Client: The target is a bacterial multi-ubiquitin domain-containing protein, with this sequence: MNVEAKQSDHGAAVAELAGQKFFINIEGQEYLWNKPTITVQEIRQLGNLPTDMPVVCEDVEGRERTLAEDEIVTIKPGHRHGRAPKYKRG

The starting antibody Fv, numbered sequentially along its heavy (H:) and light (L:) chains, is: VH: QVQLVQSGAEVKKPGSSVKVSCKASGGSFSNFAIGWVRQAPGQGLEWMGVILPLNGETDYPQRFQGRVTITADESTATAYMELRSLRSDDTAVYYCARGNGPSVEPVIYLYWGQGTLVTVSS VL: DIQMTQSPSSLSASVGDRVTITCRASDMIGMYLNWYQHKPGEAPKLLIYSADSLFTGVPSRFSGSGSGTDFTLTINNLQPEDFATYYCQQFYSSPTSFGGGTKVEIK

The predicted pose of the binder on its target:
Amino acid sequence: MNVEAKQSDHGAAVAELAGQKFFINIEGQEYLWNKPTITVQEIRQLGNLPTDMPVVCEDVEGRERTLAEDEIVTIKPGHRHGRAPKYKRG
Amino acid sequence: QVQLVQSGAEVKKPGSSVKVSCKASGGSFSNFAIGWVRQAPGQGLEWMGVILPLNGETDYPQRFQGRVTITADESTATAYMELRSLRSDDTAVYYCARGNGPSVEPVIYLYWGQGTLVTVSS
Amino acid sequence: DIQMTQSPSSLSASVGDRVTITCRASDMIGMYLNWYQHKPGEAPKLLIYSADSLFTGVPSRFSGSGSGTDFTLTINNLQPEDFATYYCQQFYSSPTSFGGGTKVEIK
């Protein structure tokens, strides 16, 4: 799945129909989103993340935290998201 | 399940203060903003302020600035709202509500306490 | 500060009806708008967040639409349990603010 497929349209026409555009970073890739908020499950679906792994968020200062499963994320520029590793590399 | 349980109803005299508690359970406390909203008889909902327990950050509407103090105790997962210099028009049901994440702005209130009636009369 | 104006202030409808409630912001708020249901003696409940997102557990007969300044809550197939007051809330800027409410009465 690519970012354009998520919008179902191309370029400026999609932006006009959806209103405000938002971008969310998932594992290094930027995805277009059409709402100011996104759920943890939507992050998994959009980024094709495993359903059995927690999702983490890294803020602009590099601080990492695990998102609560019931959290509704307000999209913020510079925040990055991804799967938690099964183990940490020492 | 996220649940918010508030302290019981209070009857107060004008000029006094009230402090309402809101105990959260069923999830992380520190990373979710806790807001306070009241409803006076026959009126709509009125926002009073919000705290993020993680860092103690607060935000208040100007009309309550100086009269309301919102605090949180992470060890007991409890938020508090104190309203000082009470007047008869402060009679209302006071609700706490848990936000959608770790921000005092913008906030979507997902889960609400049962409400606390505060009656201010002479 | 951003004021929210709800319309109508009250309405009466029959079970099975489709009802619409509107909310207008005094300034552009994008999609930063929520809808709550409030019944006497109960806590408010979130219905719709971010203009059109249905909150978990809310029946699909509720829907939201709009962007910018004009927003609508629609209840299809009105049920007896939908008797309540409905509030919009902008969460675009502090202080957050609620509309004046729309009381829905079931005939």
């Amino acid at each position: 799945m690519n970012v354009e497929a998520k919008q179902s349209d191309h370029g400026a026409a999609v932006a006009e129909l959806a209103g405000q555009k938002f971008f969310i970073n998932i594992e290094g890739q930027e995805y277009l989103w059409n709402k100011p908020t996104i759920t943890v499950q939507e992050i998994r679906q959009l980024g094709n993340l495993p359903t059995d792994m927690p999702v983490v968020c890294e803020d602009v200062e590099g601080r990492e935290r695990t998102l609560a499963e019931d959290e509704i994320v307000t999209i913020k520029p510079g925040h990055r998201h991804g799967r938690a590793p099964k183990y940490k590399r020492g | 399940q996220v649940q918010l349980v508030q302290s019981g109803a209070e009857v107060k005299k004008p000029g006094s203060s009230v402090k309402v508690s809101c105990k959260a359970s069923g999830g992380s406390f520190s990373n979710f903003a806790i807001g306070w909203v009241r409803q006076a008889p026959g009126q709509g909902l009125e926002w009073m302020g919000v705290i993020l327990p993680l860092n103690g950050e607060t935000d208040y509407p100007q009309r309550f600035q100086g009269r309301v103090t919102i605090t949180a105790d992470e060890s007991t997962a409890t938020a508090y709202m104190e309203l000082r210099s009470l007047r008869s028009d402060d009679t209302a049901v006071y609700y706490c509500a848990r936000g959608n994440g770790p921000s005092v702005e913008p906030v979507i209130y997902l889960y609400w306490g049962q409400g606390t009636l505060v009656t201010v009369s002479s | 500060d951003i004021q929210m104006t709800q319309s109508p202030s009250s309405l009466s409808a029959s079970v099975g009806d489709r009802v619409t409630i509107t909310c207008r912001a005094s300034d552009m708020i994008g999609m930063y708008l929520n809808w709550y249901q409030h019944k006497p003696g109960e806590a408010p409940k979130l219905l719709i967040y971010s203009a059109d997102s249905l909150f978990t557990g809310v029946p699909s007969r509720f829907s939201g639409s709009g962007s910018g300044t004009d927003f609508t809550l629609t209840i299809n197939n009105l049920q007896p349990e939908d008797f309540a007051t409905y509030y919009c809330q902008q969460f675009y800027s502090s202080p957050t603010s609620f509309g004046g409410g729309t009381k829905v009465e079931i005939k």

Consultant: All structures and binding effects here are computed estimates that experiments would have to confirm.

Client: H:Tyr111, in CDR-H3, grazes target Asp70. I claim that changing tyrosine 111 to aspartate makes a better binder. Agree or disagree?

Consultant: Disagree; it's predicted to be about equal. The antibody sits differently, and H:Asp111 makes no lasting contact. The tyrosine probably contributes little, but the parent sequence keeps it.

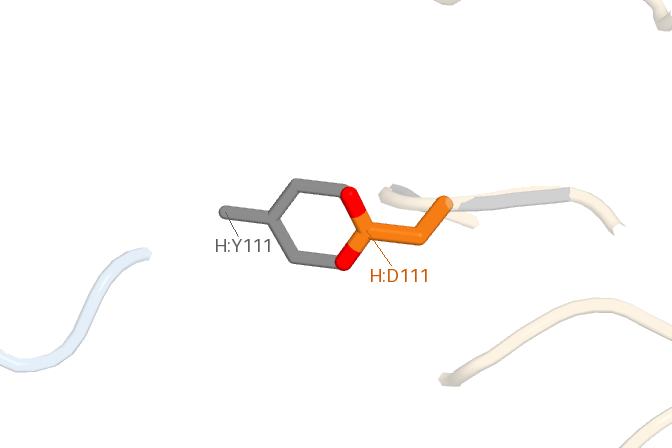
H:tyrosine 111 to aspartate, with the old side chain gray, the new one orange and no target residue (blue in other close-ups) near enough to draw. Dashes in these pictures mark polar contacts in a single prediction; the description keeps to bonds found in a majority of the models.

Client: Framework residue L:Tyr49 rests against target Ile72. Is tyrosine 49 to aspartate an upgrade?

Consultant: No, a predicted downgrade. No reliable binding arrangement emerges. Presumably a short, charged side chain cannot cover hydrophobic Ile72 as the ring does.

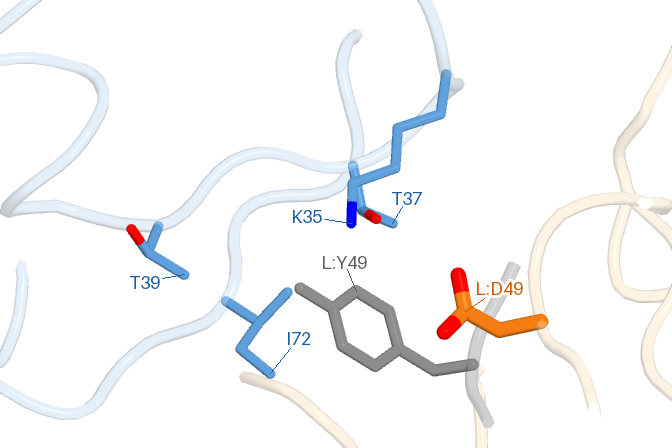
L:tyrosine 49 to aspartate, with target Lys35, Thr37, Thr39 and Ile72.

Client: H:Asn100, in CDR-H3, lies against target Ile72, hydrogen-bonding to its backbone and to Thr74. Does asparagine 100 to histidine give the target a stronger partner?

Consultant: No, an equivalent one in the prediction. The antibody repositions, with H:His100 against target Val60 and Gly78 and its backbone hydrogen-bonded to Arg80. These contacts may offset those lost. Asparagine stays.

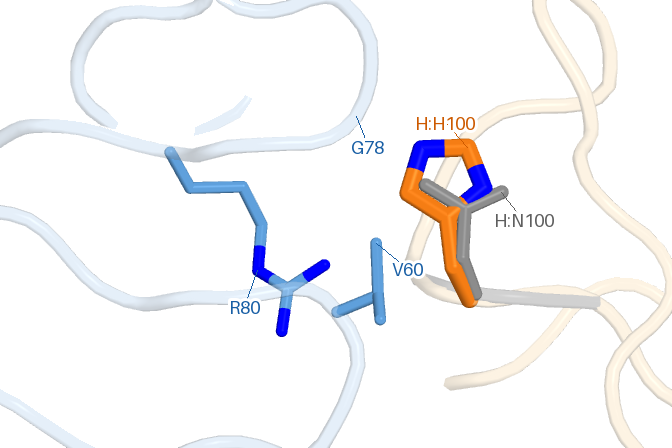
H:asparagine 100 to histidine, with target Val60, Gly78 and Arg80.

Client: L:Phe55, in CDR-L2, also touches target Ile72. If phenylalanine 55 to methionine were the only difference, would binding remain the same?

Consultant: Yes, it's expected to remain about the same. L:Met55 meets target Glu61 in a different pose, so this says little about whether methionine can cover Ile72. The parent sequence stands.

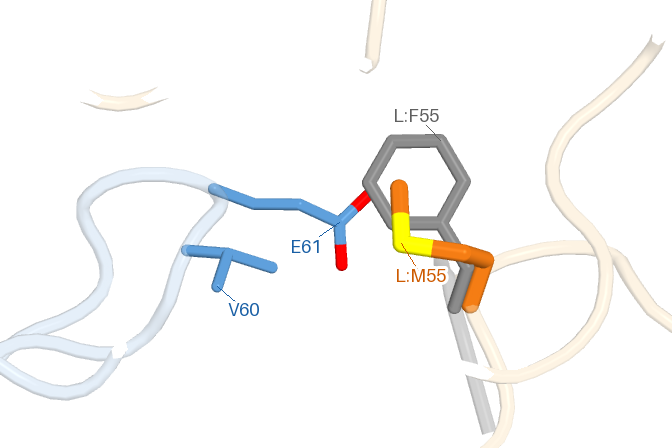
L:phenylalanine 55 to methionine, with target Val60 and Glu61.

Client: H:Ile108, in CDR-H3, just brushes target Thr37 and Ile72. Tell me plainly whether isoleucine 108 to tyrosine helps or harms.

Consultant: It harms predicted binding severely, leaving no trustworthy pose. Isoleucine may fit a confined space or support the loop in a way the larger ring cannot.

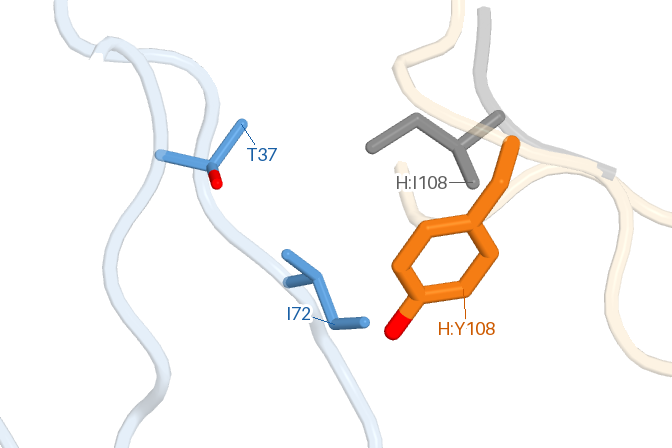
H:isoleucine 108 to tyrosine, overlaid on the parent pose beside target Thr37 and Ile72.

Client: Back to H:Asn100 and its hydrogen bonds with target Ile72 and Thr74. My claim is that asparagine 100 to phenylalanine beats the parent sequence. Agreed?

Consultant: I disagree; it's predicted to bind worse. The pose changes, putting H:Phe100 against target Val60, Gly78 and Arg80, without the hydrogen bond seen with histidine. Both rings abandon the original site, and the nonpolar one seems to recover less.

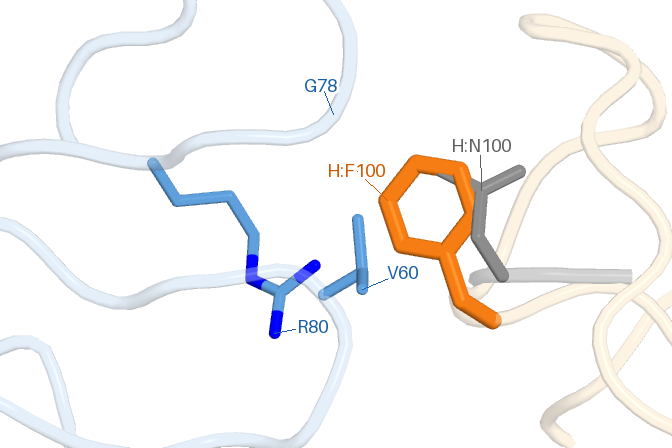
H:phenylalanine 100 to phenylalanine's site shown as the substitution from asparagine, with target Val60, Gly78 and Arg80.

Client: At H:Ile108, lightly touching target Thr37 and Ile72, is isoleucine 108 to serine an upgrade?

Consultant: No, a computed downgrade, though milder than tyrosine, and again the pose is uncertain. With both larger and smaller replacements losing, isoleucine's shape and hydrophobicity probably matter more than its faint contacts suggest.

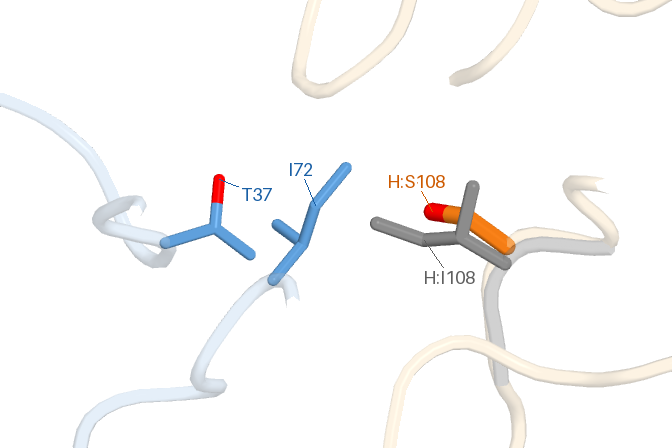
H:isoleucine 108 to serine, overlaid on the parent pose beside target Thr37 and Ile72.

Client: L:Asp52, in CDR-L2, forms a salt bridge with target Lys35. Does aspartate 52 to asparagine make a stronger partner?

Consultant: Yes, a stronger one by prediction, and this candidate becomes the parent sequence. L:Asn52 only skims Lys35, so the contacts don't explain the gain. In general, a salt bridge need not repay the cost of stripping water from its charges.

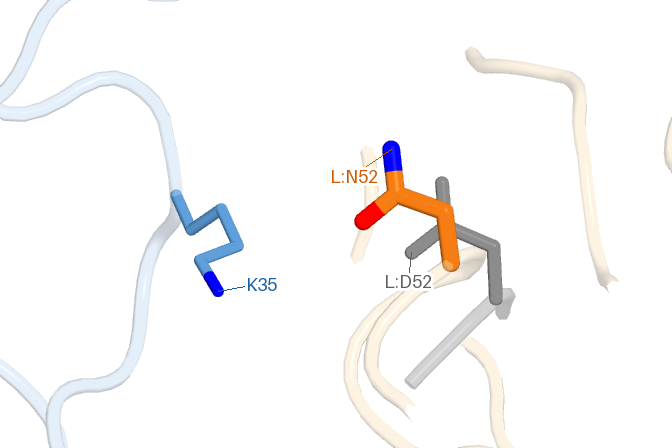
L:aspartate 52 to asparagine, with target Lys35.

Client: H:Ser103, in CDR-H3, hardly reaches target Lys76. With serine 103 to aspartate as the only difference, would binding stay the same?

Consultant: No, it's predicted to increase. H:Asp103 forms a salt bridge with Lys76, likely rewarding a negative charge beside that positive loop residue. This substitution joins L:Asn52 in the parent sequence.

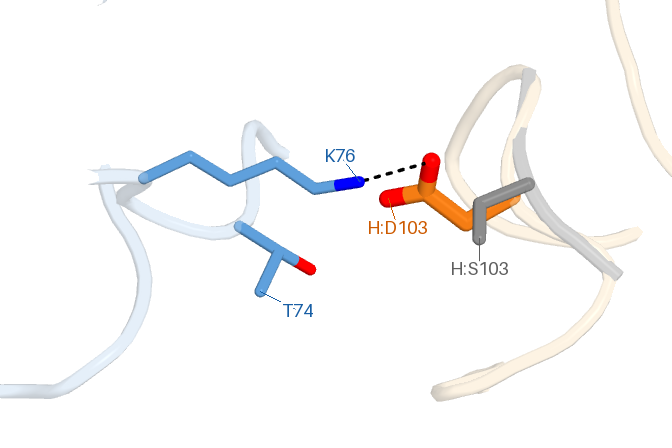
H:serine 103 to aspartate, with target Thr74 and Lys76.

Client: L:Met31, in CDR-L1, leans on target Lys35 and Pro36. Does methionine 31 to serine help or harm?

Consultant: Neither, really, in the model. L:Ser31 keeps Pro36 and hydrogen-bonds to target Gln20, while L:Tyr32 picks up target Phe22. That plausibly balances the lost packing on Lys35. Methionine stays.

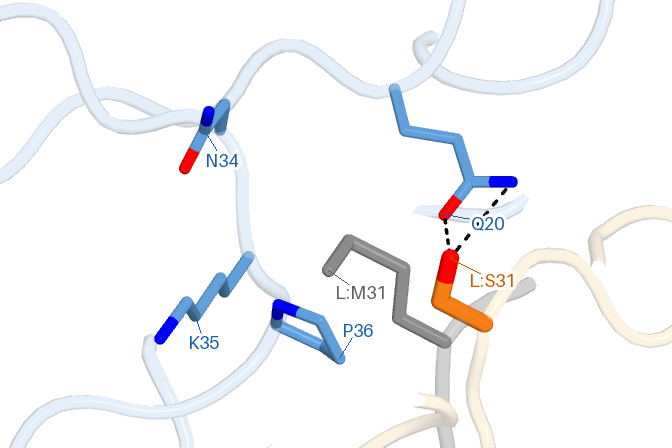
L:methionine 31 to serine, with target Gln20, Asn34, Lys35 and Pro36.

Client: L:Tyr32 sits against target Pro36. I claim tyrosine 32 to lysine improves on the parent sequence. Agree or disagree?

Consultant: Disagree; computed binding is worse. L:Lys32 still touches Pro36, but a charged side chain probably suits that nonpolar ring less well.

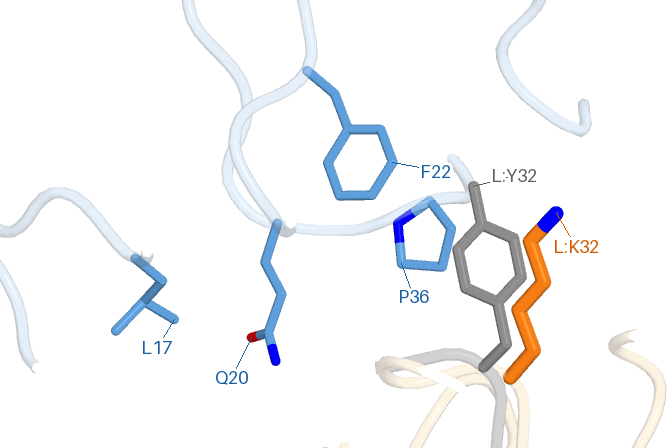
L:tyrosine 32 to lysine, with target Leu17, Gln20, Phe22 and Pro36.

Client: H:Pro106, in CDR-H3, presses on target Thr74. Is proline 106 to glycine an upgrade?

Consultant: Yes, a predicted upgrade, and it enters the parent sequence. H:Gly106 has no persistent target contact, so contacts alone don't account for it. Perhaps freeing the backbone from proline's ring lets the loop settle better.

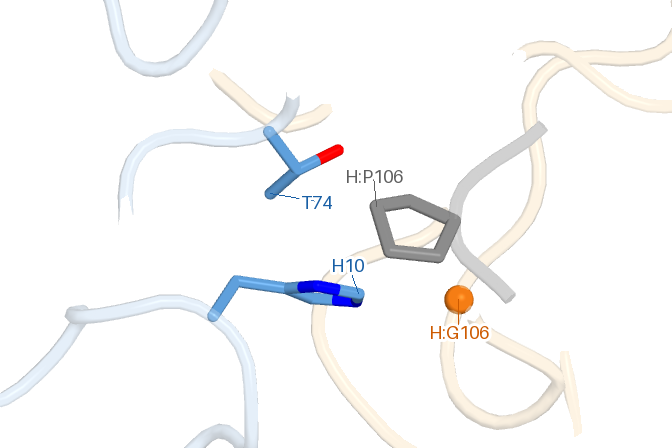
H:proline 106 to glycine, with target His10 and Thr74.

Client: Returning to L:Tyr32 on target Pro36, does tyrosine 32 to methionine give a stronger partner?

Consultant: No, an equivalent one is expected, so tyrosine stays. L:Met32 also covers Pro36. Taken with the lysine candidate, this suggests that an uncharged, hydrophobic surface matters more here than an aromatic ring.

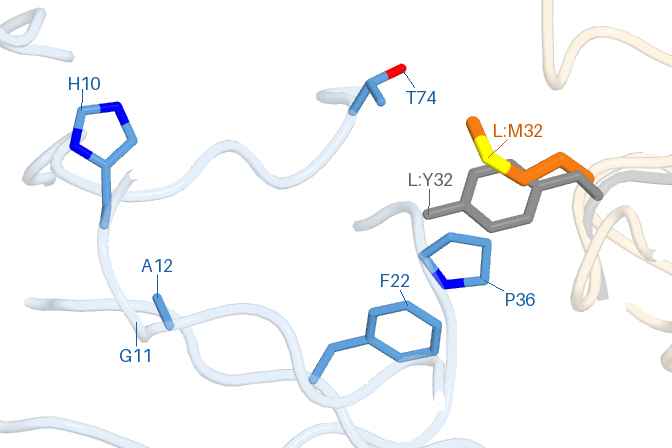
L:tyrosine 32 to methionine, with target residues including Phe22, Pro36 and Thr74.

Client: L:Ser50, in CDR-L2, touches target Pro36 and hydrogen-bonds to Thr37. If only serine 50 to leucine changed, would binding hold steady?

Consultant: No, it's predicted to decrease. L:Leu50 contacts target Lys35, Pro36 and Thr37 but cannot make the hydrogen bond. H:Asn100 also loses its bond to Thr74, L:Met31 leaves Lys35, and L:Phe91 leaves Thr37. The added bulk seems to pry the neighboring contacts apart.

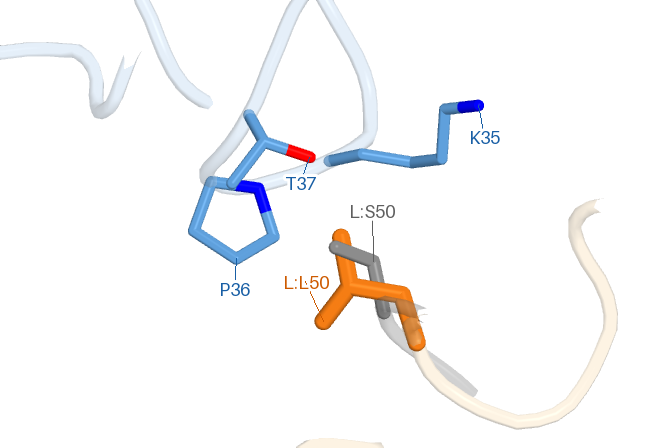
L:serine 50 to leucine, with target Lys35, Pro36 and Thr37.

Client: At that same L:Ser50, against target Pro36 and Thr37, tell me whether serine 50 to arginine helps or harms.

Consultant: It harms modelled binding greatly, and no dependable pose remains. As with leucine, crowding is the likely cause, perhaps worsened by positive charge near target Lys35.

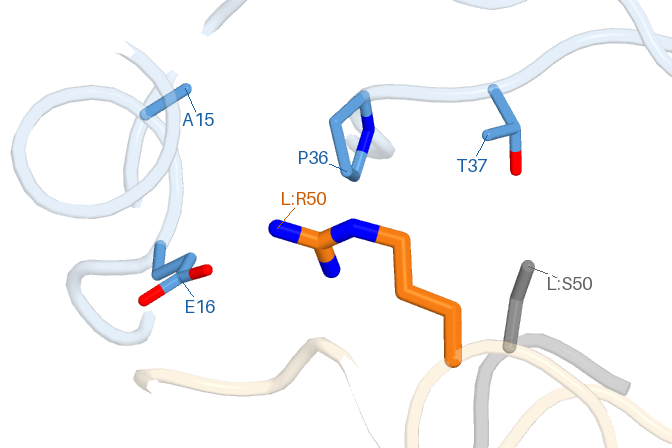
L:serine 50 to arginine, with target Ala15, Glu16, Pro36 and Thr37.

Client: H:Arg98, in CDR-H3, forms a salt bridge with target Asp70. I claim arginine 98 to lysine makes a better binder. Do you agree?

Consultant: I disagree; it's predicted to bind worse. H:Lys98 holds no stable contact. H:Gly101 gains a backbone hydrogen bond with target Thr74, and H:Pro102 moves from Arg65 to Thr74 and Lys76. Meanwhile H:Phe32 leaves Ala68, and H:Asn100 loses its backbone pairing with Ile72. Arginine's reach and broad charged tip apparently anchor the loop in a way charge alone cannot.

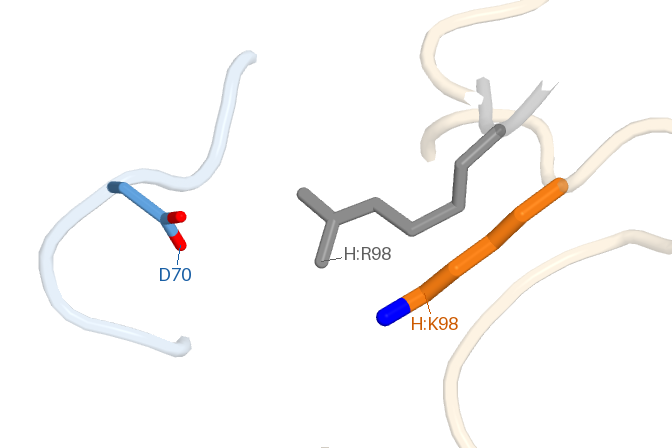
H:arginine 98 to lysine, with target Asp70.

Client: Which candidate is best overall?

Consultant: The one combining L:aspartate 52 to asparagine, H:serine 103 to aspartate and H:proline 106 to glycine. Its interface is confidently modelled, and it is predicted to bind far better than the start. Its sequence is: VH: QVQLVQSGAEVKKPGSSVKVSCKASGGSFSNFAIGWVRQAPGQGLEWMGVILPLNGETDYPQRFQGRVTITADESTATAYMELRSLRSDDTAVYYCARGNGPDVEGVIYLYWGQGTLVTVSS VL: DIQMTQSPSSLSASVGDRVTITCRASDMIGMYLNWYQHKPGEAPKLLIYSANSLFTGVPSRFSGSGSGTDFTLTINNLQPEDFATYYCQQFYSSPTSFGGGTKVEIK

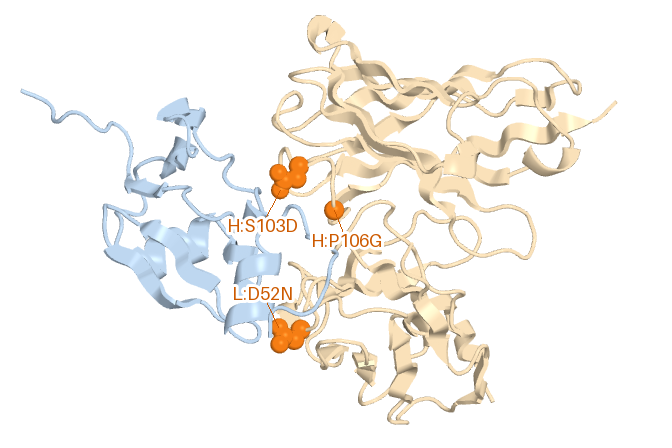
The final complex, with the target pale blue, the binder pale orange and the side chains changed from the start as orange spheres.

Client: What does this target want from a binder?

Consultant: The predictions favor hydrophobic cover for the target's strand residue Ile72, supplied by L:Tyr49 and H:Leu110, with H:Asn100 hydrogen-bonding along that strand to Ile72 and Thr74. On either side, they favor arginine at H:98 for target Asp70 and aspartate at H:103 for Lys76.

Around target Lys35, Pro36 and Thr37, they favor a small hydrogen-bonding serine at L:50, tyrosine or methionine at L:32, and neutral asparagine over aspartate at L:52. Within CDR-H3, they prefer glycine to proline at H:106 and keep isoleucine at H:108.

They argue against bulk at L:50, aspartate at L:49, lysine at L:32 or H:98, phenylalanine at H:100, and tyrosine or serine at H:108.